The target is YceI, a polyisoprenoid-binding protein from Xanthomonadaceae.

Target sequence: MRAIANGWWLSIILCLLAMASARAAQIDTVHSRLGFSLQTRWGQRLEGRFPQYEGEIVELGDGRHRVQLRLAAGAVEIEDSERYSRFARGPRFFDAGQFPTIEFISEPYEPSLLQNGGTLGGRVTIRGVTRREVFTIAPTTCERPARDCDVVAQGSVRRENYGITGFGLAIHNRVHFYLNVRVRDGQQA

Starting nanobody, numbered sequentially rather than by an antibody scheme: EVQLVESGGGLVQAGGSLRLSCAASGRTFSIATMGWFRQAPGKERTFVARINWSSGSTYYADSVKGRFTISRDNAKNTVYLQMNSLKPEDTAIYYCAALADPGPDFLLEYWGQGTQVTVSS

Folding the sequences together gives this model.
């Protein structure tokens, strides 16, 4: 009795997985930065970041791309303030215990957007609430955006639109995001 | 729970001065910051000044820098706002506020009922 069928089935599965992965570029979490700023109602500017996240830029079948980001809400940090960091993770803000992931899924975009700049819409999910938001992509002259230089993106959201409305919060409604994004150069240098 | 009571408001001529007081009572041991806000008719409430309760560090809105001074008396749980060189645009209800941190997981904001300041030209 021969076990020949087991060997080549595993080879087929590995080939299919390899071909699928060639259509996505992983976000480089070492060389990227996902930051935000808040203004308190008390006149402070607070700087925050998401140190733990994952993401990818996916090539679609029609030549357009989509970016997907998943941020660990429970890892959010406010610079120089453990108390504001705890508040941001807590039930009156991100509520990371119940909603551990903040997500962005872009609308399809032409790859030239990263070169020419413009706007990028997508779905943002915070506290289990999904809203369409628009971000601005800065233009660049570098040859390969995200590989040779940072892709610079900015946008703002109203936290009240996501159910972050707690009375007694010392924070203004707008949260300003700023992102410097690189991808891992899996096969390119 | 923290209660805040403002006093010292009133009517004053442009160029004049007023001093506001705000006394805190209740669970005051948790106060981290005290401050002043103001709300002009038909406008949103805006920040004026704050003082860090432990360090005494102060911060001011740009519109009042050099004219207003915030200070504290920790023994009386009282914050003051000295307002000099008053302008008609300083006319507002002035609110005392406290930011309390009673435990590791949250911040709480307390407000006074407000005191009217009217600056006539």
């Amino acid at each position: 009795m021969r076990a020949i069928a087991n060997g080549w089935w595993l080879s087929i599965i590995l080939c299919l997985l390899a071909m699928a992965s060639a259509r996505a570029a992983q976000i480089d979490t070492v060389h990227s930065r996902l930051g935000f700023s808040l203004q308190t109602r008390w006149g402070q500017r607070l700087e925050g970041r998401f140190p733990q996240y994952e993401g990818e830029i996916v090539e679609l079948g029609d030549g357009r791309h989509r970016v997907q980001l998943r941020l660990a809400a429970g890892a959010v940090e406010i610079e120089d303030s453990e108390r504001y960091s705890r508040f941001a993770r807590g039930p009156r803000f991100f509520d990371a215990g119940q909603f551990p992931t903040i997500e962005f899924i872009s609308e399809p975009y032409e790859p030239s957007l990263l070169q020419n700049g413009g706007t990028l819409g997508g779905r943002v999910t915070i506290r289990g609430v999904t809203r369409r938001e628009v971000f601005t992509i800065a233009p660049t002259t570098c040859e390969r955006p995200a590989r040779d230089c940072d892709v610079v993106a900015q946008g703002s959201v109203r936290r009240e639109n996501y159910g972050i409305t707690g009375f007694g919060l010392a924070i203004h409604n707008r949260v300003h995001f700023y992102l410097n994004v690189r991808v891992r150069d899996g096969q390119q240098a | 729970e923290v209660q805040l009571v403002e006093s010292g408001g009133g009517l004053v001529q442009a160029g004049g001065s007023l001093r506001l007081s705000c006394a805190a009572s209740g669970r005051t041991f948790s106060i981290a910051t005290m401050g002043w806000f103001r709300q002009a008719p038909g406008k949103e409430r805006t920040f004026v000044a704050r003082i860090n309760w432990s360090s005494g560090s102060t911060y001011y809105a740009d519109s009042v820098k050099g004219r207003f001074t915030i200070s504290r008396d920790n023994a009386k749980n009282t914050v003051y706002l000295q307002m000099n060189s008053l302008k008609p645009e300083d006319t507002a209800i002035y609110y005392c506020a406290a930011l309390a941190d009673p435990g590791p997981d949250f911040l709480l904001e307390y407000w006074g009922q407000g005191t009217q300041v009217t600056v006539s030209s």

The site includes the target's loop residue W42, its neighbours, and a helical stretch around R83 and Y84. Initially, the binder's T33, F37, F47, R50, A97, L99 and E109 surround W42, while its D101 pairs with R83. All structures and changes in binding here are predictions, not measurements. Each design is compared with the baseline, the best design so far.

## G35W

Is the G35W variant a poorer binder than the baseline? Yes, it is predicted to be poorer. The binder's G35, in CDR1, only grazes the target's W42. With tryptophan there, the complex cannot be modelled reliably, perhaps because the ring has no room.

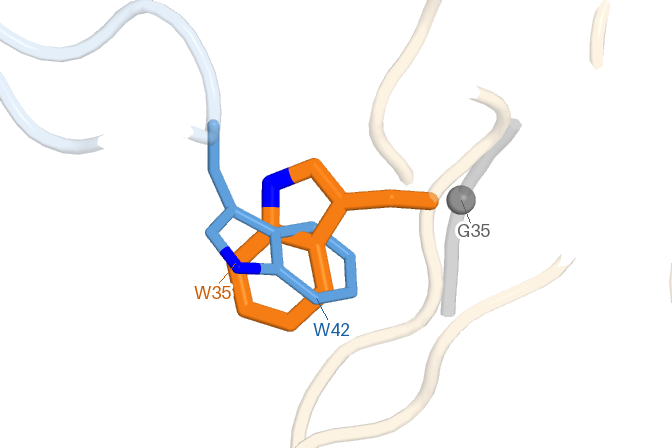
G35W is overlaid on the earlier pose beside W42, with the old side chain gray, the new one orange and the target blue. These views use one predicted model apiece and draw its polar contacts as dashes; the description keeps to bonds found in a majority of the models.

## G35W and D105E

Does G35W with D105E give better affinity? No, predicted affinity is poorer. The binder's D105, in CDR3, lightly brushes the target's R86 and F87. The new pose is uncertain, and since G35W alone also loses, the longer acid's effect is unclear.

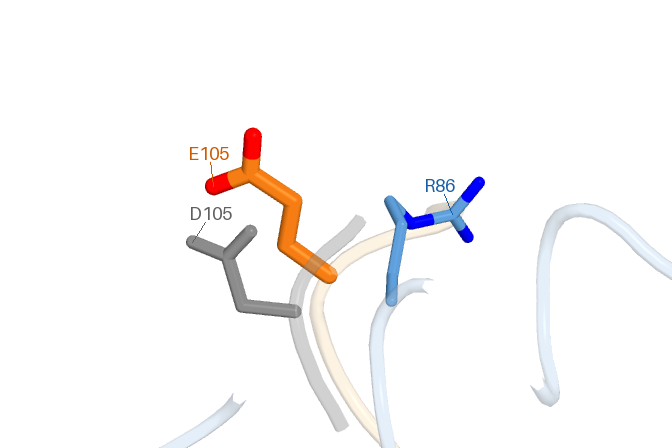
D105E is overlaid on the earlier pose near the target's R86.

## L107V and L108I

Following L107V and L108I, how does binding compare? It is predicted to be comparable, so the baseline stays. In CDR3, L107 rests against the target's Y84 and L108 skims its G168. Both replacements remain hydrophobic, but no dependable pose shows what they touch.

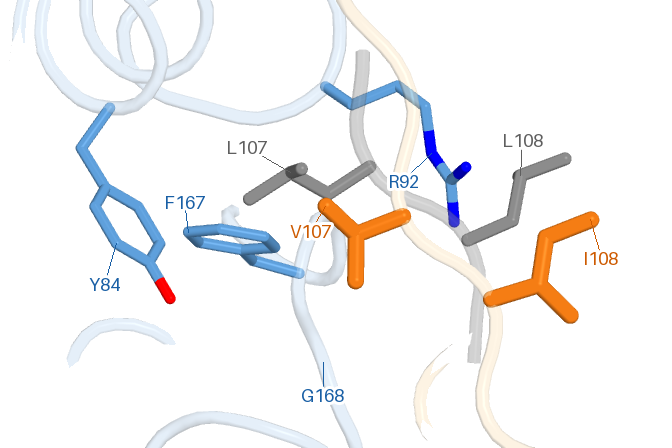
L107V and L108I appear with the target's Y84, R92, F167 and G168.

## A97F and G103D

Is the design with A97F and G103D a poorer binder? Yes, in the prediction. The binder's small A97 sits against the target's W42, while G103 makes no lasting contact. Phenylalanine may crowd W42, but the pose is uncertain and neither CDR3 mutation is isolated.

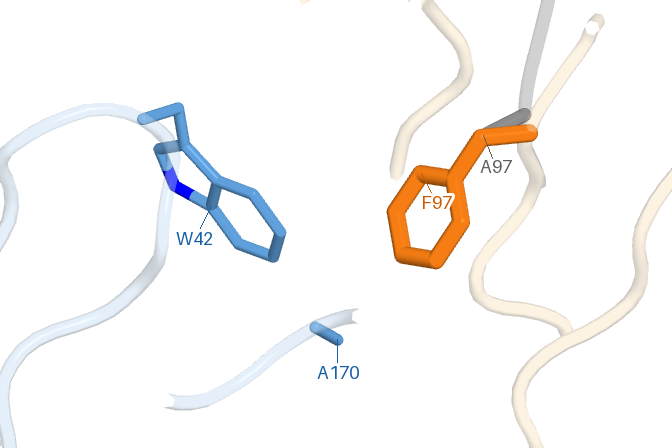
A97F appears with the target's W42 and A170.

## T33D and L107I

Do T33D and L107I improve affinity? Yes, computed affinity is better, and both enter the baseline. In CDR1, D33 lies against the target's W42 as threonine did, while I107 gives up leucine's contact with the target's Y84. These contacts do not explain the gain.

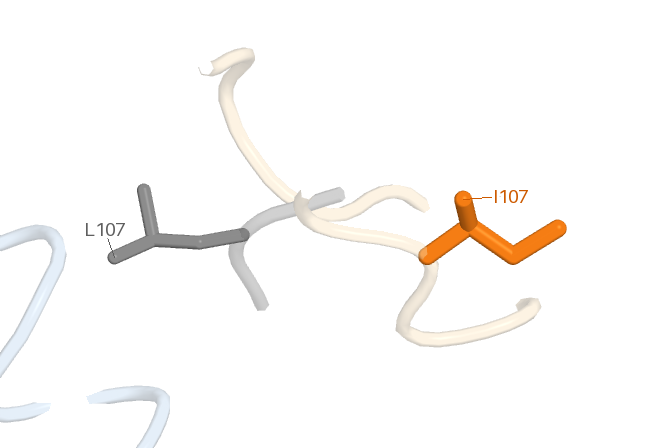
L107I is shown with the old binder overlaid on the new pose and no target residue close enough to draw.

## A32V and F106G

How does the binder fare after A32V and F106G? It is predicted to bind better, and both are kept. In CDR1, valine presses against the target's R83, which alanine hardly reached. In CDR3, glycine surrenders phenylalanine's contacts with the target's P91 and R92.

Meanwhile, the binder's D101 gains a salt bridge to R86, and I107 meets R83. Losing the ring may let CDR3 settle against the helix, though either mutation could be responsible.

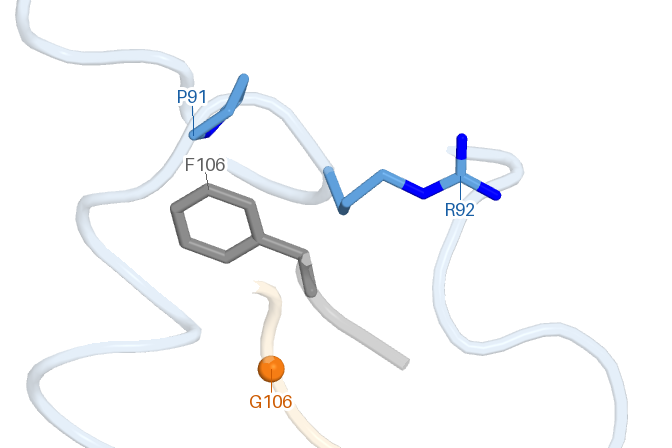
F106G appears with the target's P91 and R92.

## G35V

Does G35V make a poorer binder? Yes, the modelled binding is poorer. Valine reaches the target's W42, and new contacts appear elsewhere, but the binder's D33 and F37 lose W42 and its F47 loses the target's G43. Since tryptophan also loses here, glycine probably leaves space that W42 needs.

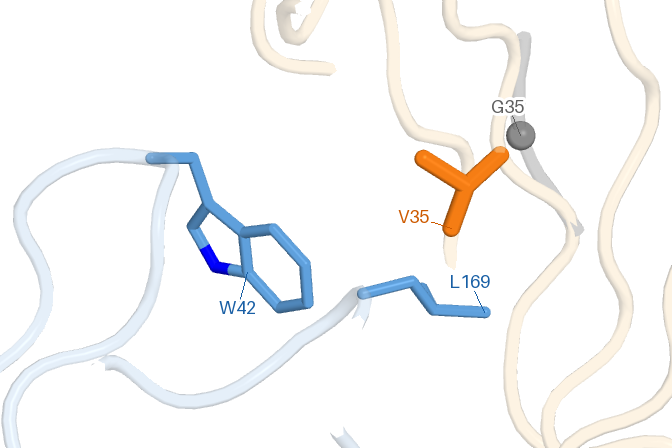
G35V is shown near the target's W42 and L169, with the old binder overlaid on the new pose.

## V32Y and D101E

Do V32Y and D101E give better affinity? No, it is expected to be poorer. Tyrosine still meets the target's R83, but E101 bridges only to R86, whereas aspartate also engaged R83. The binder's E109 loses its hold on the target's L169 and A170 too. The shorter acid may fit the arginines better, though tyrosine could share the blame.

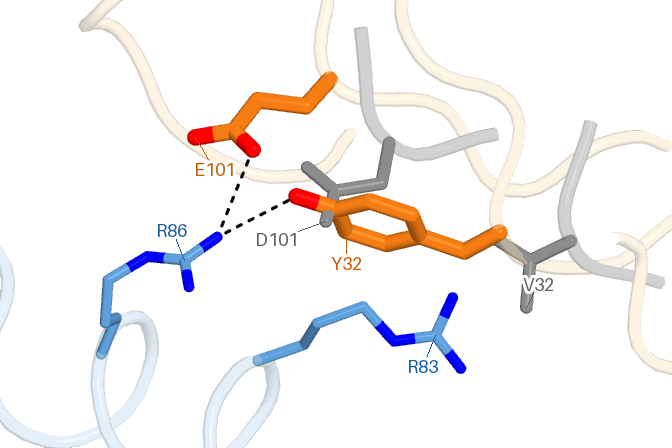
V32Y and D101E appear with the target's R83 and R86.

## P102S

Following P102S, how does binding compare? It is predicted to be far better, and serine joins the baseline. The CDR3 proline had no stable contact, and serine merely brushes the target's R92. Nearby, however, the backbone of the binder's G103 now hydrogen-bonds to the target's R86, and L108 settles against its R92 and G168.

The binder's D33 and F47 lose contact with the target's W42 and G43, respectively. Proline restricts the backbone, so replacing it plausibly frees CDR3 to fit better.

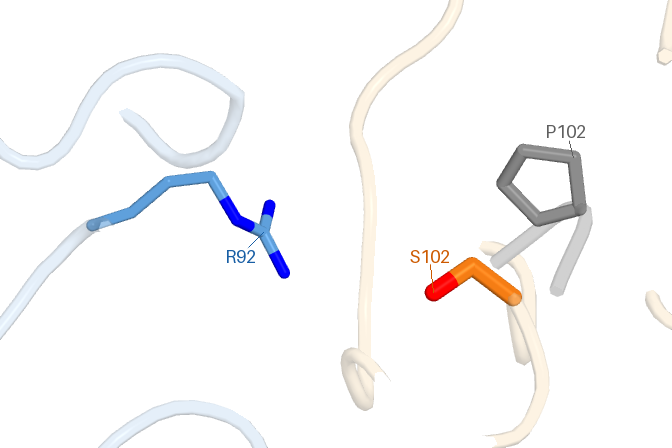
P102S appears beside the target's R92.

## G106K and I107L

Is the variant with G106K and I107L a poorer binder? Yes, it is computed to be poorer. Where glycine skimmed the target, lysine meets its F167 and R92, bringing like charges together. Leucine keeps the target's Y84 and F87 but loses R83, and trades a backbone hydrogen bond to R92 for one to F167. The binder's D101 and G103 both lose their bonds to R86. Repulsion may contribute, but this design cannot separate the mutations.

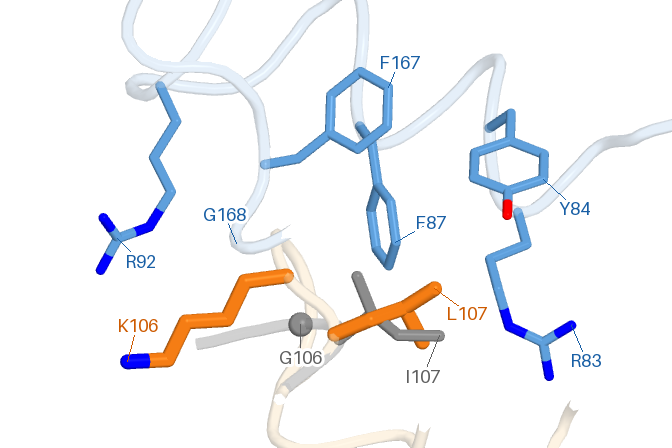
G106K and I107L are shown with the target's R83, Y84, F87, R92, F167 and G168, with the old binder overlaid on the new pose.

## L99K and G106D

Do L99K and G106D raise affinity? No, predicted affinity is far poorer. The binder's L99, in CDR3, lies against the target's W42, and G106 passes close to its arginines. No trustworthy pose emerges. A charge replacing leucine beside W42 may be costly, as may losing glycine's flexibility.

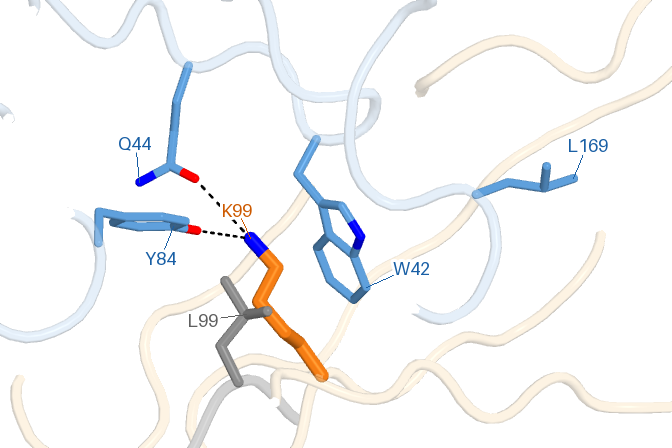
L99K appears with the target's W42, Q44, Y84 and L169.

## L99G and E109R

How does binding compare after L99G and E109R? It is modelled as far worse. The binder's E109, in CDR3, hydrogen-bonds to the target's W42 and to the backbone at G168 and A170. Arginine reverses its charge, while glycine removes the leucine beside W42. Either could be damaging, and the resulting pose is unreliable.

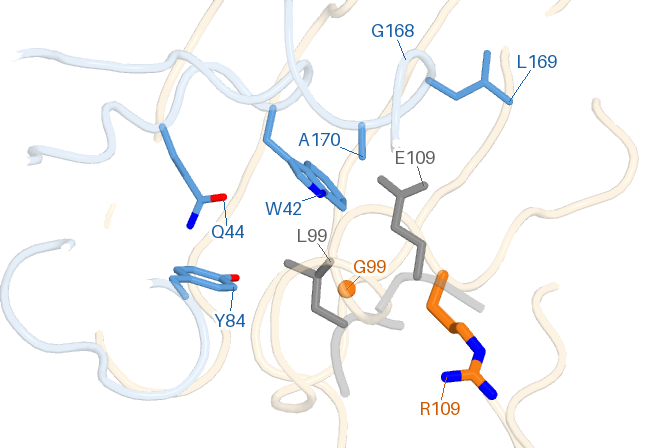
L99G and E109R appear with the target's W42, Q44, Y84, G168, L169 and A170.

## I107L

Does I107L alone make a poorer binder? Yes, a far poorer one by prediction. Leucine retains the target's R83 and Y84 but loses F87 and the backbone hydrogen bond to R92. The binder's L108 also leaves the target's G168, and E109 loses its bond to A170. The two side chains are the same size, so isoleucine's branching near the backbone probably suits this loop's present shape.

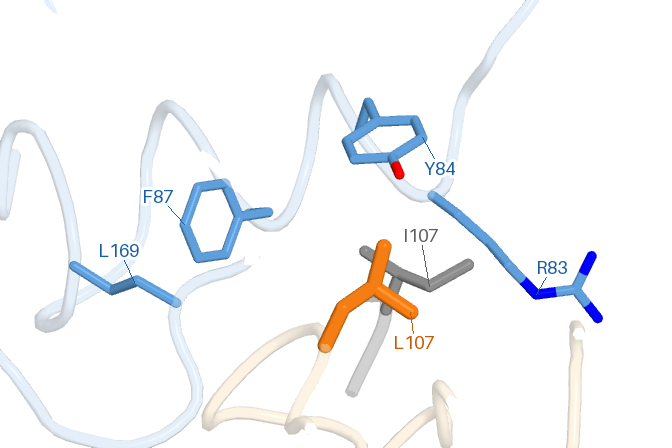
I107L appears with the target's R83, Y84, F87 and L169.

## V32L and L108M

Do V32L and L108M improve affinity? No, computed affinity is far poorer. L32 still contacts the target's R83, but M108 only grazes R92, where leucine sat against both R92 and G168. The binder's R50 and G103 lose hydrogen bonds to the target's G43 and R86, respectively. Either longer side chain might disturb the fit.

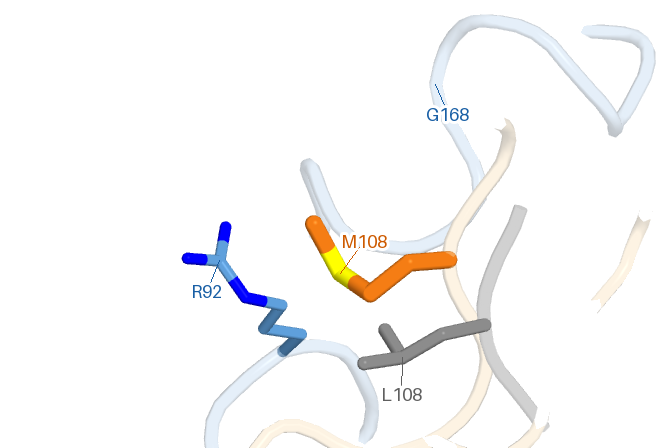
L108M appears with the target's R92 and G168.

## G103P

Following G103P, how does the binder compare? It is predicted to bind worse. Glycine's backbone hydrogen bond to the target's R86 disappears, although the binder's L108 gains contact with the target's F87. Proline is rigid and has no backbone NH, either of which could explain the lost bond.

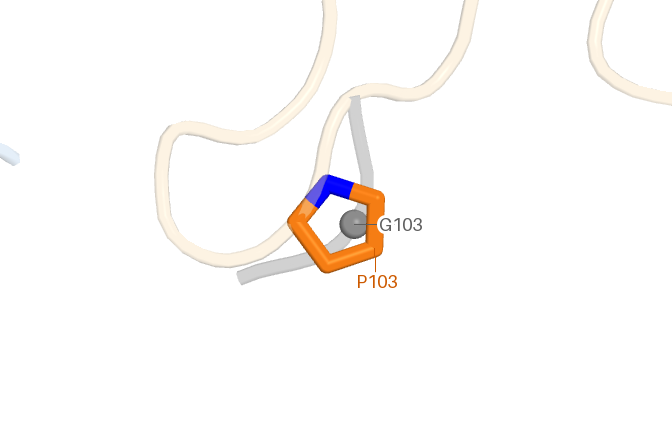
G103P is shown with no target residue close enough to draw.

## G103L and E109F

Is the design with G103L and E109F a poorer binder? Yes, it is expected to be far poorer. Leucine adds bulk where the binder's backbone bonds to the target's R86, and phenylalanine cannot make glutamate's side-chain hydrogen bonds near the target's W42. Without a credible pose, both explanations remain tentative.

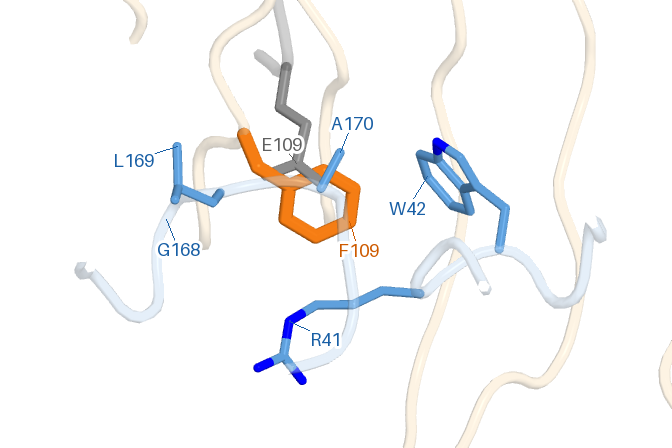
E109F appears with the target's R41, W42, G168, L169 and A170.

## What the target asks of a binder

The best design carries A32V, T33D, P102S, F106G and L107I. It is predicted to bind far better than the start, with moderate confidence in its interface.

Final sequence: EVQLVESGGGLVQAGGSLRLSCAASGRTFSIVDMGWFRQAPGKERTFVARINWSSGSTYYADSVKGRFTISRDNAKNTVYLQMNSLKPEDTAIYYCAALADSGPDGILEYWGQGTQVTVSS

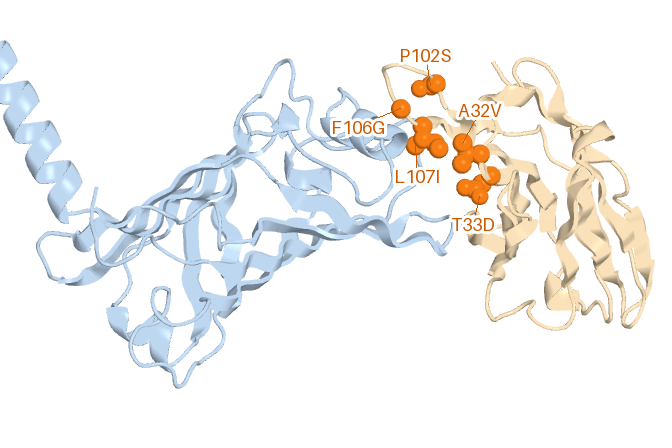
The final complex shows the target in pale blue, the binder in pale orange and the changed side chains as orange spheres.

The predictions favor enclosing the target's W42 with the binder's aromatic F37 and F47, small A97 and aliphatic L99, with glycine at 35 leaving room. The binder's R50 and E109 add hydrogen bonds to W42 and nearby target backbone.

Along the target's helix, they favor the short acid D101 between R83 and R86, V32 against R83, and isoleucine at 107 against R83, Y84 and F87. The binder's L108 covers the target's R92 and G168, while S102, G103 and G106 appear to let CDR3 fit closely.

Single mutations argue against bulk at binder position 35, proline at 102 or 103, and leucine at 107 in the final loop. Paired mutations suggest, less firmly, avoiding charge at 106 and replacement of L99 or E109.